# Changing a nanobody against an Endozoicomonas methyltransferase

The starting design is a nanobody (VHH) that sits across helices and neighbouring loops of a methyltransferase from Endozoicomonas.

Target sequence: MAIIDILPSNLSGNVMELGCGWGHLIPMLREKYPDNKIEFWERSPIPATFTRVVYGIDVKRKDFFDANYSNAELIICYLFPDGMKRIETDIIPQLPKGCWVLTHTFSLSGRKPVQVIKADDLYKTPVYLYQIL

Starting design: DVQLVESGGGVVQPGGSLRLSCVASGYTIFGRYMGWYRQAPGKEREKVAHIYGIGFTFYADSAKGRFTISRDESKNTVYLQMNSLRPEDTAAYYCRAFDNDLSVIYWGQGTLVTVSS

Computed backbone of the complex, before any changes:
């Protein structure tokens, strides 16, 4: 089962990728949500510049903890455990009811996922899907 | 000001081909998210294809295998090559352009495609 298959359909609000890196997910997100606004956040300058040039998109280089989450319907993040704890304490409480959160590799410790899948990669990396209730 | 001008529409028999062009002015198309949409009489406008970045593309299911989006940066033009046309492809076809953050939307005026025997 691929990530595109577990992502929610028919979103009307913002999709946000926190830490988009080299842009690995952009083609999948553009296919799944071709008409939604998608924000891509990446603080590291070299991956952000690569992603801007290769995909022709605006990559926000600021700290995504300062972003506006009031219209978020889907958050996608891949962060190391310390970053995941910050997400859980500082971002999750800001998310609207019904917002979806997808995490790659590391889970949210205080929440039970709606679905867990294994990525199609060498390590069968876990991907966790949550919904804010 | 940004202006998008479509051309290449016309009347064609089923199984025929057409190439639509969208010439942009006031807007450099390289790397930008651009797409083709269509609207049949009495129906909502629907996406047909888009192109972005260094050449990434997307096609709606109705267009896959028959239509090809491309661009020529030297002419600041986006194309839609339409092959194996069917009566269901009859619609006004519109070019659409976005800024990199998808917050600004530009539309062309449209070009009419009619597929009939």

Every structure here, like the effect of every change, comes from computation rather than measurement. Residues are numbered sequentially along each chain, without an antibody numbering scheme.

The binder's CDR2 lies against the helices. Its Tyr52 rests on target Arg30 and Tyr55, Phe56 on target Val54 and Tyr55, and Phe58 on target Glu31, while Gly53 and Ile54 form main-chain hydrogen bonds with target Tyr55 and Val54, respectively. In CDR1, Tyr33 lies against target Arg30 and bonds to the backbone of Pro34. Framework residues Tyr37 and Lys47 reach target Asp35 and Pro34. In CDR3, Arg96 forms a salt bridge with target Asp35, Asn100 meets target Ile57 and Asp58, and Asp101 sits near the like charge of that same Asp58.

Each mutant is made from, and compared with, the best design so far, called the incumbent.

1. What do Y33F in CDR1 and Y52I in CDR2 do together? Result: Predicted affinity is lower, and the starting design remains the incumbent. Phe33 lacks the hydroxyl with which tyrosine can bond to the backbone of target Pro34, and Ile52 replaces the ring that lay on target Arg30 and Tyr55. Either loss could matter, but the mutant cannot be placed reliably, so its contacts are unknown.

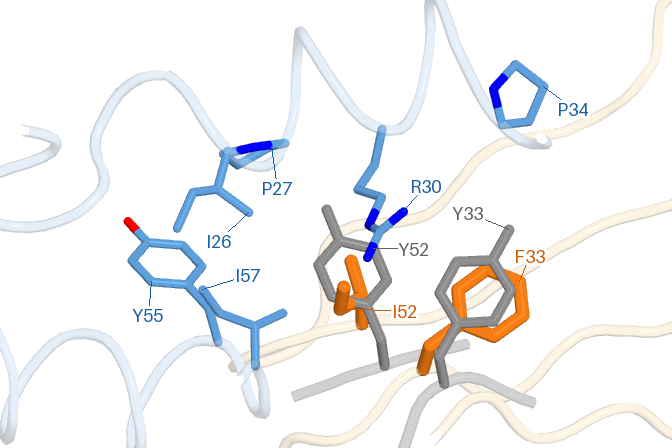
Y33F and Y52I, with old side chains in gray, new ones in orange, and target residues including Arg30, Pro34 and Tyr55 in blue. These views use one predicted model apiece and draw its polar contacts as dashes; the discussion ignores those that don't recur across predictions.

2. How does S103A in CDR3 affect the design? Result: Computed binding goes up sharply, and this mutant becomes the incumbent. Ser103 has no stable partner, whereas Ala103 rests against target Lys37, whose long hydrocarbon stem plausibly suits a methyl group. Binder Phe98 and Ile105 gain contacts with target Asn36 and Asp35, which suggests that CDR3 settles better on this loop. Meanwhile, binder Tyr33 moves its hydrogen bond from the backbone of target Pro34 to that of Arg30, and binder Tyr37 loses its bond to target Asp35.

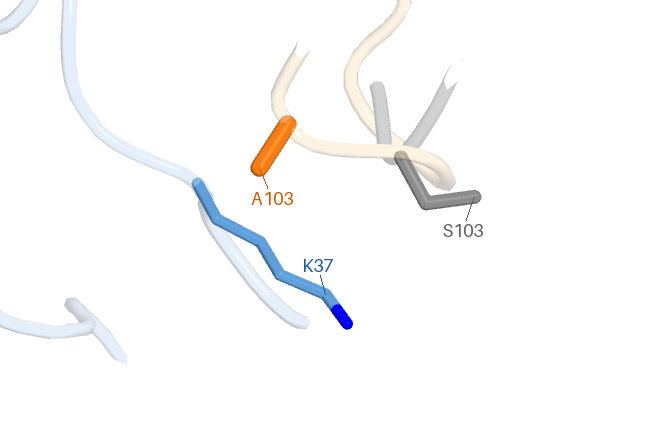
S103A beside target Lys37.

3. What happens with G31W in CDR1 and Y52I in CDR2? Result: The mutant is predicted to bind much more weakly and is set aside. Gly31 only grazes target Tyr55 and Gly56, while Trp31 reaches target Val53. Ile52 keeps just a faint touch on target Tyr55, where the tyrosine was well seated. At target Arg30, binder Asn100 gains a hydrogen bond and binder Tyr33 loses one. The new contacts may not repay the looser fit of CDR2.

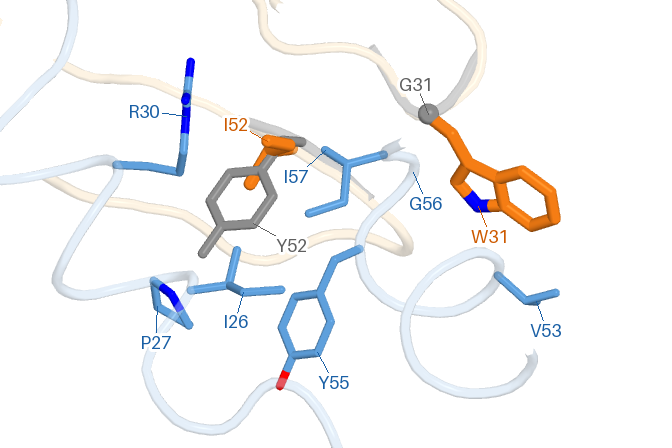
G31W and Y52I among target residues including Arg30, Val53 and Tyr55.

4. What is the effect of I54P alone in CDR2? Result: The change is predicted to be strongly deleterious, so the incumbent stays. Binder Ile54 lies against target Val54 and shares a main-chain hydrogen bond with it. Proline has no amide hydrogen to donate and restricts the backbone, so it probably disrupts a pairing that this incumbent relies on. No dependable model of the complex is available to confirm that.

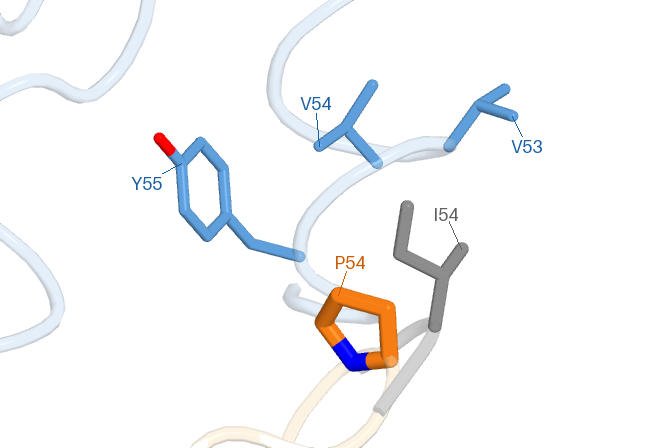
I54P beside target Val53, Val54 and Tyr55.

5. How does the design respond to I54T in CDR2 with I105F in CDR3? Result: Computed binding drops steeply, and neither change is kept. Threonine brings a polar group to the position that meets the nonpolar target Val54, and phenylalanine adds bulk where Ile105 meets target Asp35. Either could spoil the fit, but the mutant's position on the target is uncertain.

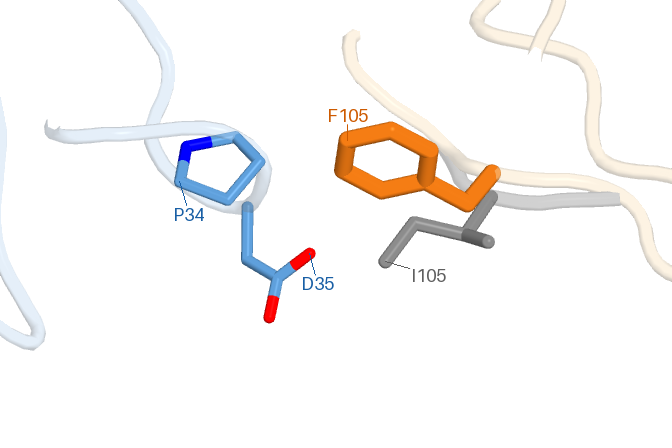
I105F near target Pro34 and Asp35, with the mutant laid onto the earlier design's pose.

6. What follows from F56Y and F58L in CDR2 with F98P and N100S in CDR3? Result: Predicted affinity is lower, and the incumbent stands. The binder shifts: Tyr56 lacks the old hold on target Val54 and Tyr55, and Leu58 meets target Pro27 in place of Glu31. Pro98 leaves target Asp35 and Asn36, Ser100 loses the bond to the backbone of target Ile38, and the salt bridge from binder Arg96 breaks. New hydrogen bonds from binder Tyr33 and Tyr37 to the target backbone apparently do not compensate.

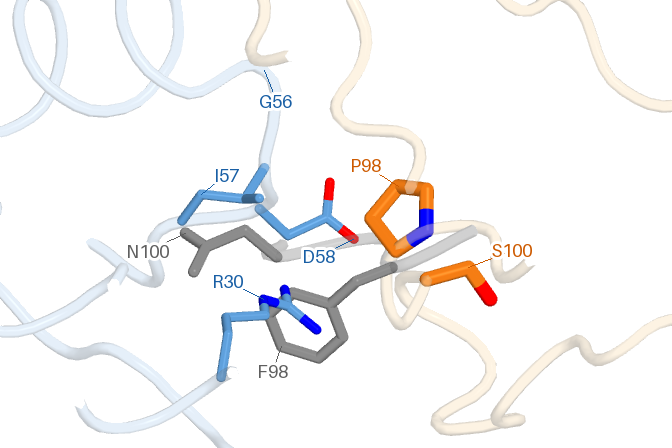
F98P and N100S near target Arg30, Gly56, Ile57 and Asp58, with the old binder laid onto the new pose.

7. What do Y52F and I54V, both in CDR2, do? Result: The pair is predicted to be beneficial and is carried forward. Where Tyr52 lay on target Tyr55, Phe52 also reaches target Ile26, Pro27 and Arg30. Binder Val54 keeps the packing and main-chain bond that isoleucine had with target Val54. A ring without a hydroxyl may nestle better into this largely nonpolar patch, although the changes are not tested separately.

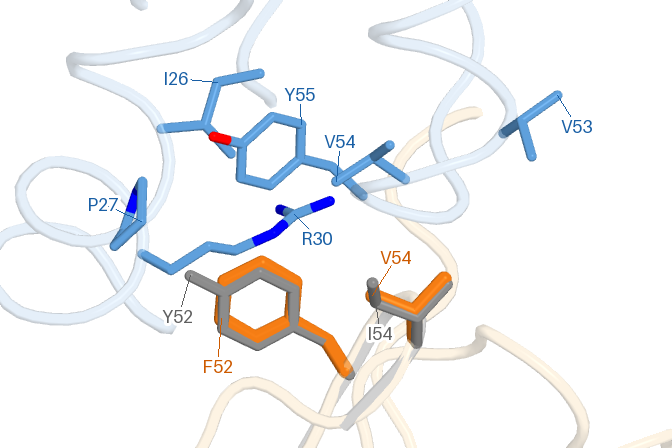
Y52F and I54V with target Ile26, Pro27, Arg30, Val53, Val54 and Tyr55.

8. What happens when G31W in CDR1 joins F52I, V54P and F56Y in CDR2? Result: The mutant is predicted to bind more tightly and becomes the incumbent. Trp31 covers target Phe50, Val54 and Tyr55 and takes over the main-chain bond to target Val54, while Pro54 merely brushes target Tyr55. Binder Phe30 and Arg32 join this patch. Ile52 retains target Pro27 and Arg30, Tyr56 moves to target Pro27, and binder Tyr33 and Lys47 let go of target Pro34. All four new residues appeared in earlier losing mutants, so their value seems to depend on context. Proline may be tolerated here because CDR1 now supplies the backbone pairing.

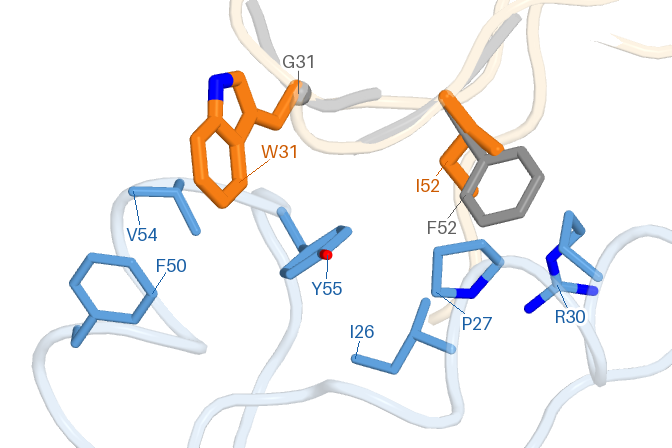
G31W and F52I with target residues including Pro27, Arg30, Phe50, Val54 and Tyr55, the old binder being laid onto the new pose.

9. How does H50K in CDR2 affect the design? Result: Predicted affinity is far lower, and histidine is retained. His50 lies against target Glu31, and Lys50 forms a salt bridge with it, so the contacts do not explain the loss. One possibility is that stripping water from the lysine costs more than the charge pair returns.

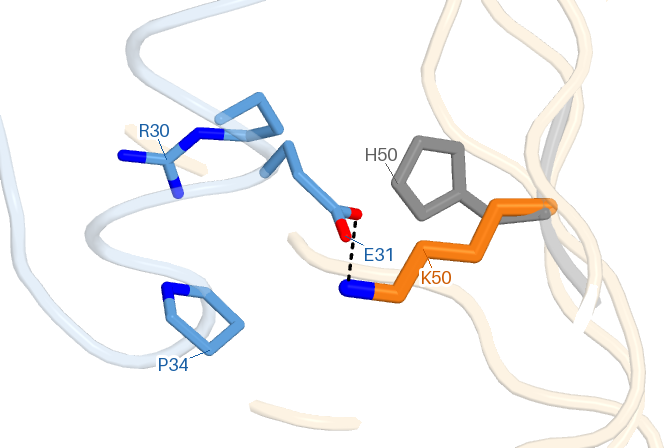
H50K beside target Arg30, Glu31 and Pro34.

10. What comes of F30R and W31G in CDR1 with P54L and Y56F in CDR2? Result: Computed binding goes down, and the incumbent holds. Binder Arg30 finds no lasting partner where Phe30 met target Val54, and Gly31 gives up the broad coverage of tryptophan. CDR2 resumes its earlier role, with Leu54 pairing with the backbone of target Val54 and Phe56 lying on target Val54 and Tyr55. This suggests that the patch is better served by the aromatic CDR1.

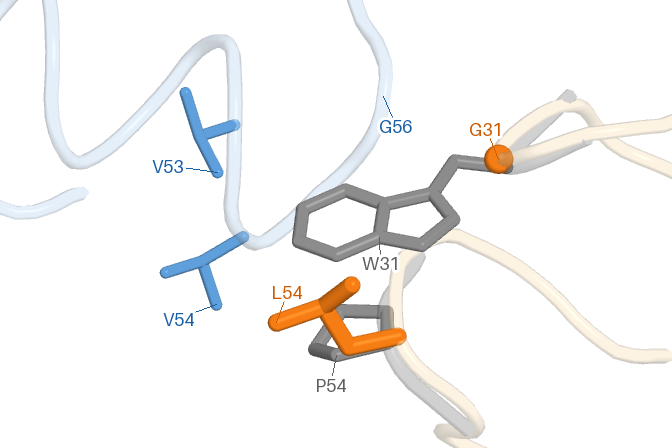
W31G and P54L near target Val53, Val54 and Gly56, with the old binder laid onto the new pose.

11. How do Y33W in CDR1, F58Y in CDR2, and N100Q and D101I in CDR3 fare together? Result: The set is predicted to be highly deleterious and is dropped. In the incumbent, Tyr33 lies on target Arg30, Asn100 bonds to target Arg30 and the Ile38 backbone, and Asp101 bonds to the backbone of target Asp58, while Phe58 hardly reaches target Glu31. Larger side chains at 33 and 100, or a nonpolar one at 101, could upset this network. The mutant has no trustworthy placement, and no single change can be blamed.

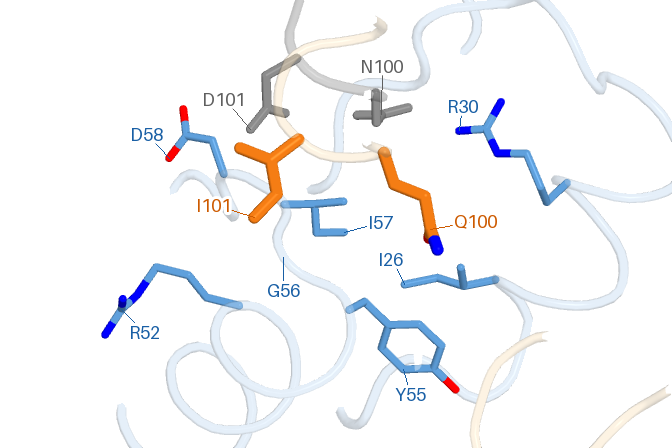
N100Q and D101I near target residues including Arg30, Ile57 and Asp58, with the mutant laid onto the earlier design's pose.

12. What do R32L in CDR1 and N100D in CDR3 do? Result: The mutant is predicted to bind far more weakly, leaving the incumbent in place. Leucine is shorter than the arginine that lies along target Tyr55 and Gly56. Aspartate might attract target Arg30, but unlike asparagine its side chain cannot donate a hydrogen bond to the backbone of target Ile38. Both explanations are tentative because the modelled complex is unreliable.

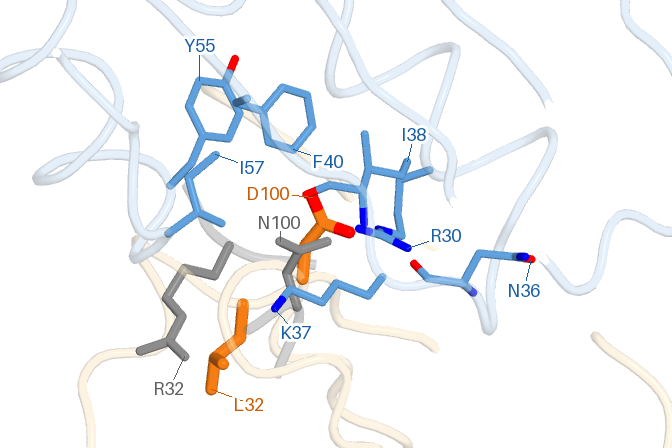
R32L and N100D near target residues including Arg30, Ile38 and Tyr55, with the mutant laid onto the earlier design's pose.

13. What is the effect of I52T with Y56W in CDR2? Result: Computed binding falls a long way, and both changes are discarded. Ile52 and Tyr56 both rest on target Pro27, and Ile52 also meets target Arg30. A smaller, polar threonine may cover this surface poorly, or tryptophan may crowd it. Where the mutant would sit remains unclear.

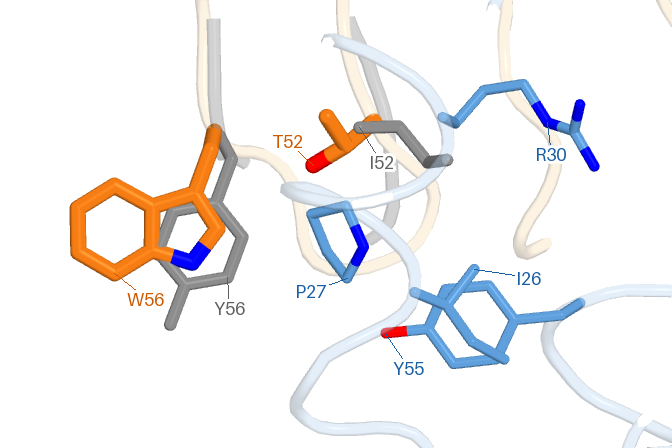
I52T and Y56W near target Ile26, Pro27, Arg30 and Tyr55, with the mutant laid onto the earlier design's pose.

14. How does the design respond to G53F in CDR2 and A103Q in CDR3? Result: Predicted affinity is much lower, so the incumbent stays. Gly53 and Ala103 only skim target Tyr55 and Lys37, respectively, and the mutant yields no convincing arrangement to compare. Light contact need not mean spare room: the larger side chains may clash, or CDR2 may need the flexibility of glycine.

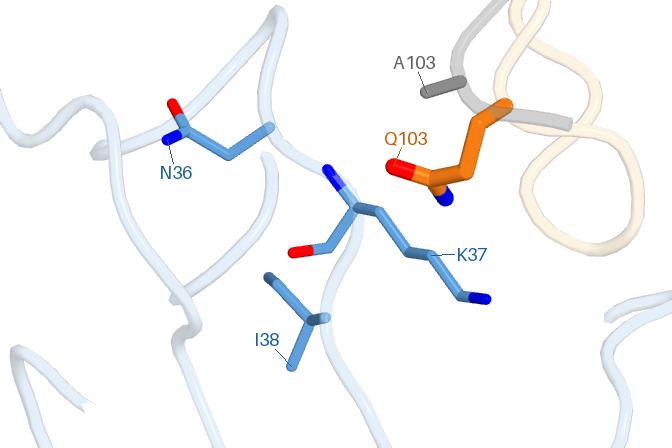
A103Q near target Asn36, Lys37 and Ile38, with the mutant laid onto the earlier design's pose.

15. What does D101A in CDR3 do on its own? Result: It is predicted to be deleterious and is not kept. Asp101 lies against target Ile57 and Asp58 and bonds to the latter's backbone. Ala101 trades these contacts for a backbone hydrogen bond with target Lys37. The aspartate's fit appears to outweigh any repulsion between the neighbouring negative charges.

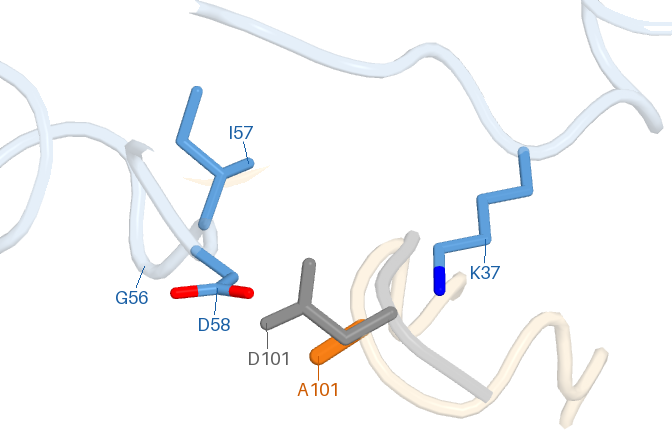
D101A with target Lys37, Gly56, Ile57 and Asp58.

16. What happens with F30Y in CDR1 and I52M in CDR2? Result: Computed binding goes down sharply, and the incumbent remains. Tyr30 leaves target Val54 and scarcely reaches Val53, while Met52 keeps target Arg30 but loses Pro27. Binder Trp31 also loses target Phe50 and its main-chain bond to target Val54. Although binder Pro54, Tyr56 and Ala103 gain contacts, the pair of changes seems to unseat CDR1.

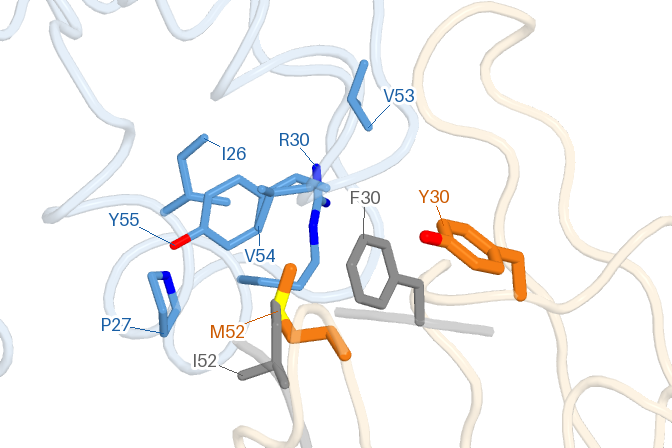
F30Y and I52M among target residues including Pro27, Arg30, Val53 and Val54.

17. How does W31K in CDR1 affect the design? Result: The mutant is predicted to bind much more weakly, and tryptophan stays. Lys31 still lies along target Val54 and Tyr55, but lacks both the contact with target Phe50 and the main-chain bond. Binder Phe30 and Arg32 lose target Val54 and Tyr55, respectively, as CDR2 picks up contacts there. A flexible, charged chain seems a poor substitute for a broad ring on this hydrophobic surface.

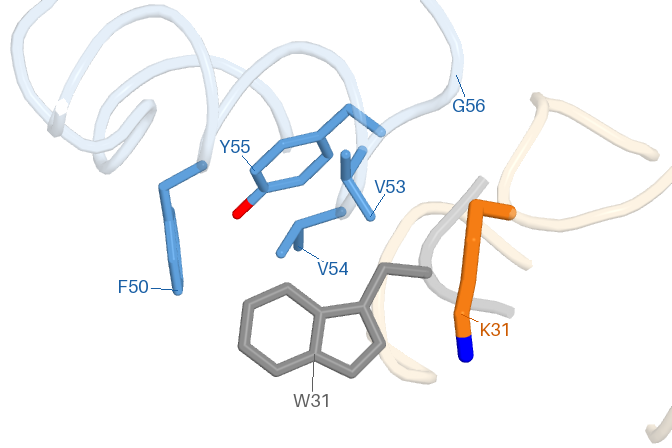
W31K with target Phe50, Val53, Val54, Tyr55 and Gly56.

The best design overall is mutant 8, which differs from the start by G31W, Y52I, I54P, F56Y and S103A. Its predicted affinity is far higher than that of the starting design, and its interface is modelled with confidence.

Final design: DVQLVESGGGVVQPGGSLRLSCVASGYTIFWRYMGWYRQAPGKEREKVAHIIGPGYTFYADSAKGRFTISRDESKNTVYLQMNSLRPEDTAAYYCRAFDNDLAVIYWGQGTLVTVSS

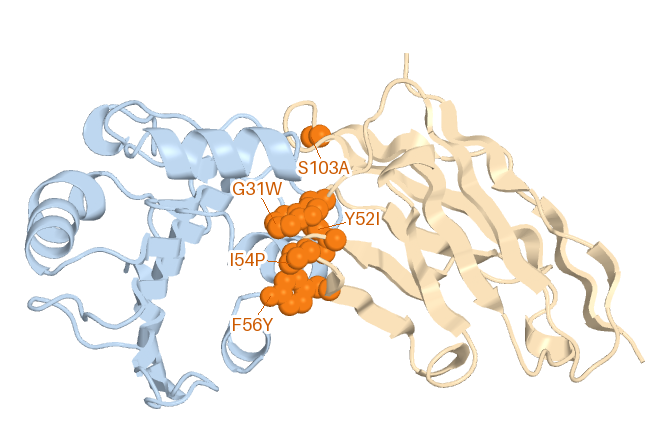
The final complex, with the target in pale blue, the binder in pale orange, and side chains that differ from the start as orange spheres.

On the target's helices, the predictions favor hydrophobic coverage combined with backbone pairing to Val54. Binder Trp31 supplies both at the target patch of Phe50, Val54 and Tyr55, flanked by binder Phe30 and Arg32. It is favored in company with Ile52, Pro54 and Tyr56, an arrangement that puts a branched nonpolar side chain and a ring on target Pro27. Binder Tyr33 and His50 add rings against target Arg30 and Glu31.

On the target's loops, the predictions favor a more polar fit from CDR3: positive Arg96 for target Asp35, the amide of Asn100 for target Arg30 and Ile38, and Asp101 for the backbone of target Asp58. Binder Phe98 and Ile105 pack around target Asp35, and a small alanine is preferred at 103, near target Lys37.

The predictions argue against lysine at binder positions 31 or 50, alanine at 101, and proline at 54 unless CDR1 takes over the backbone pairing. Less firmly, because the changes came in groups, they also disfavor extra bulk at 53 and 103 and added hydroxyls at 30 and 52.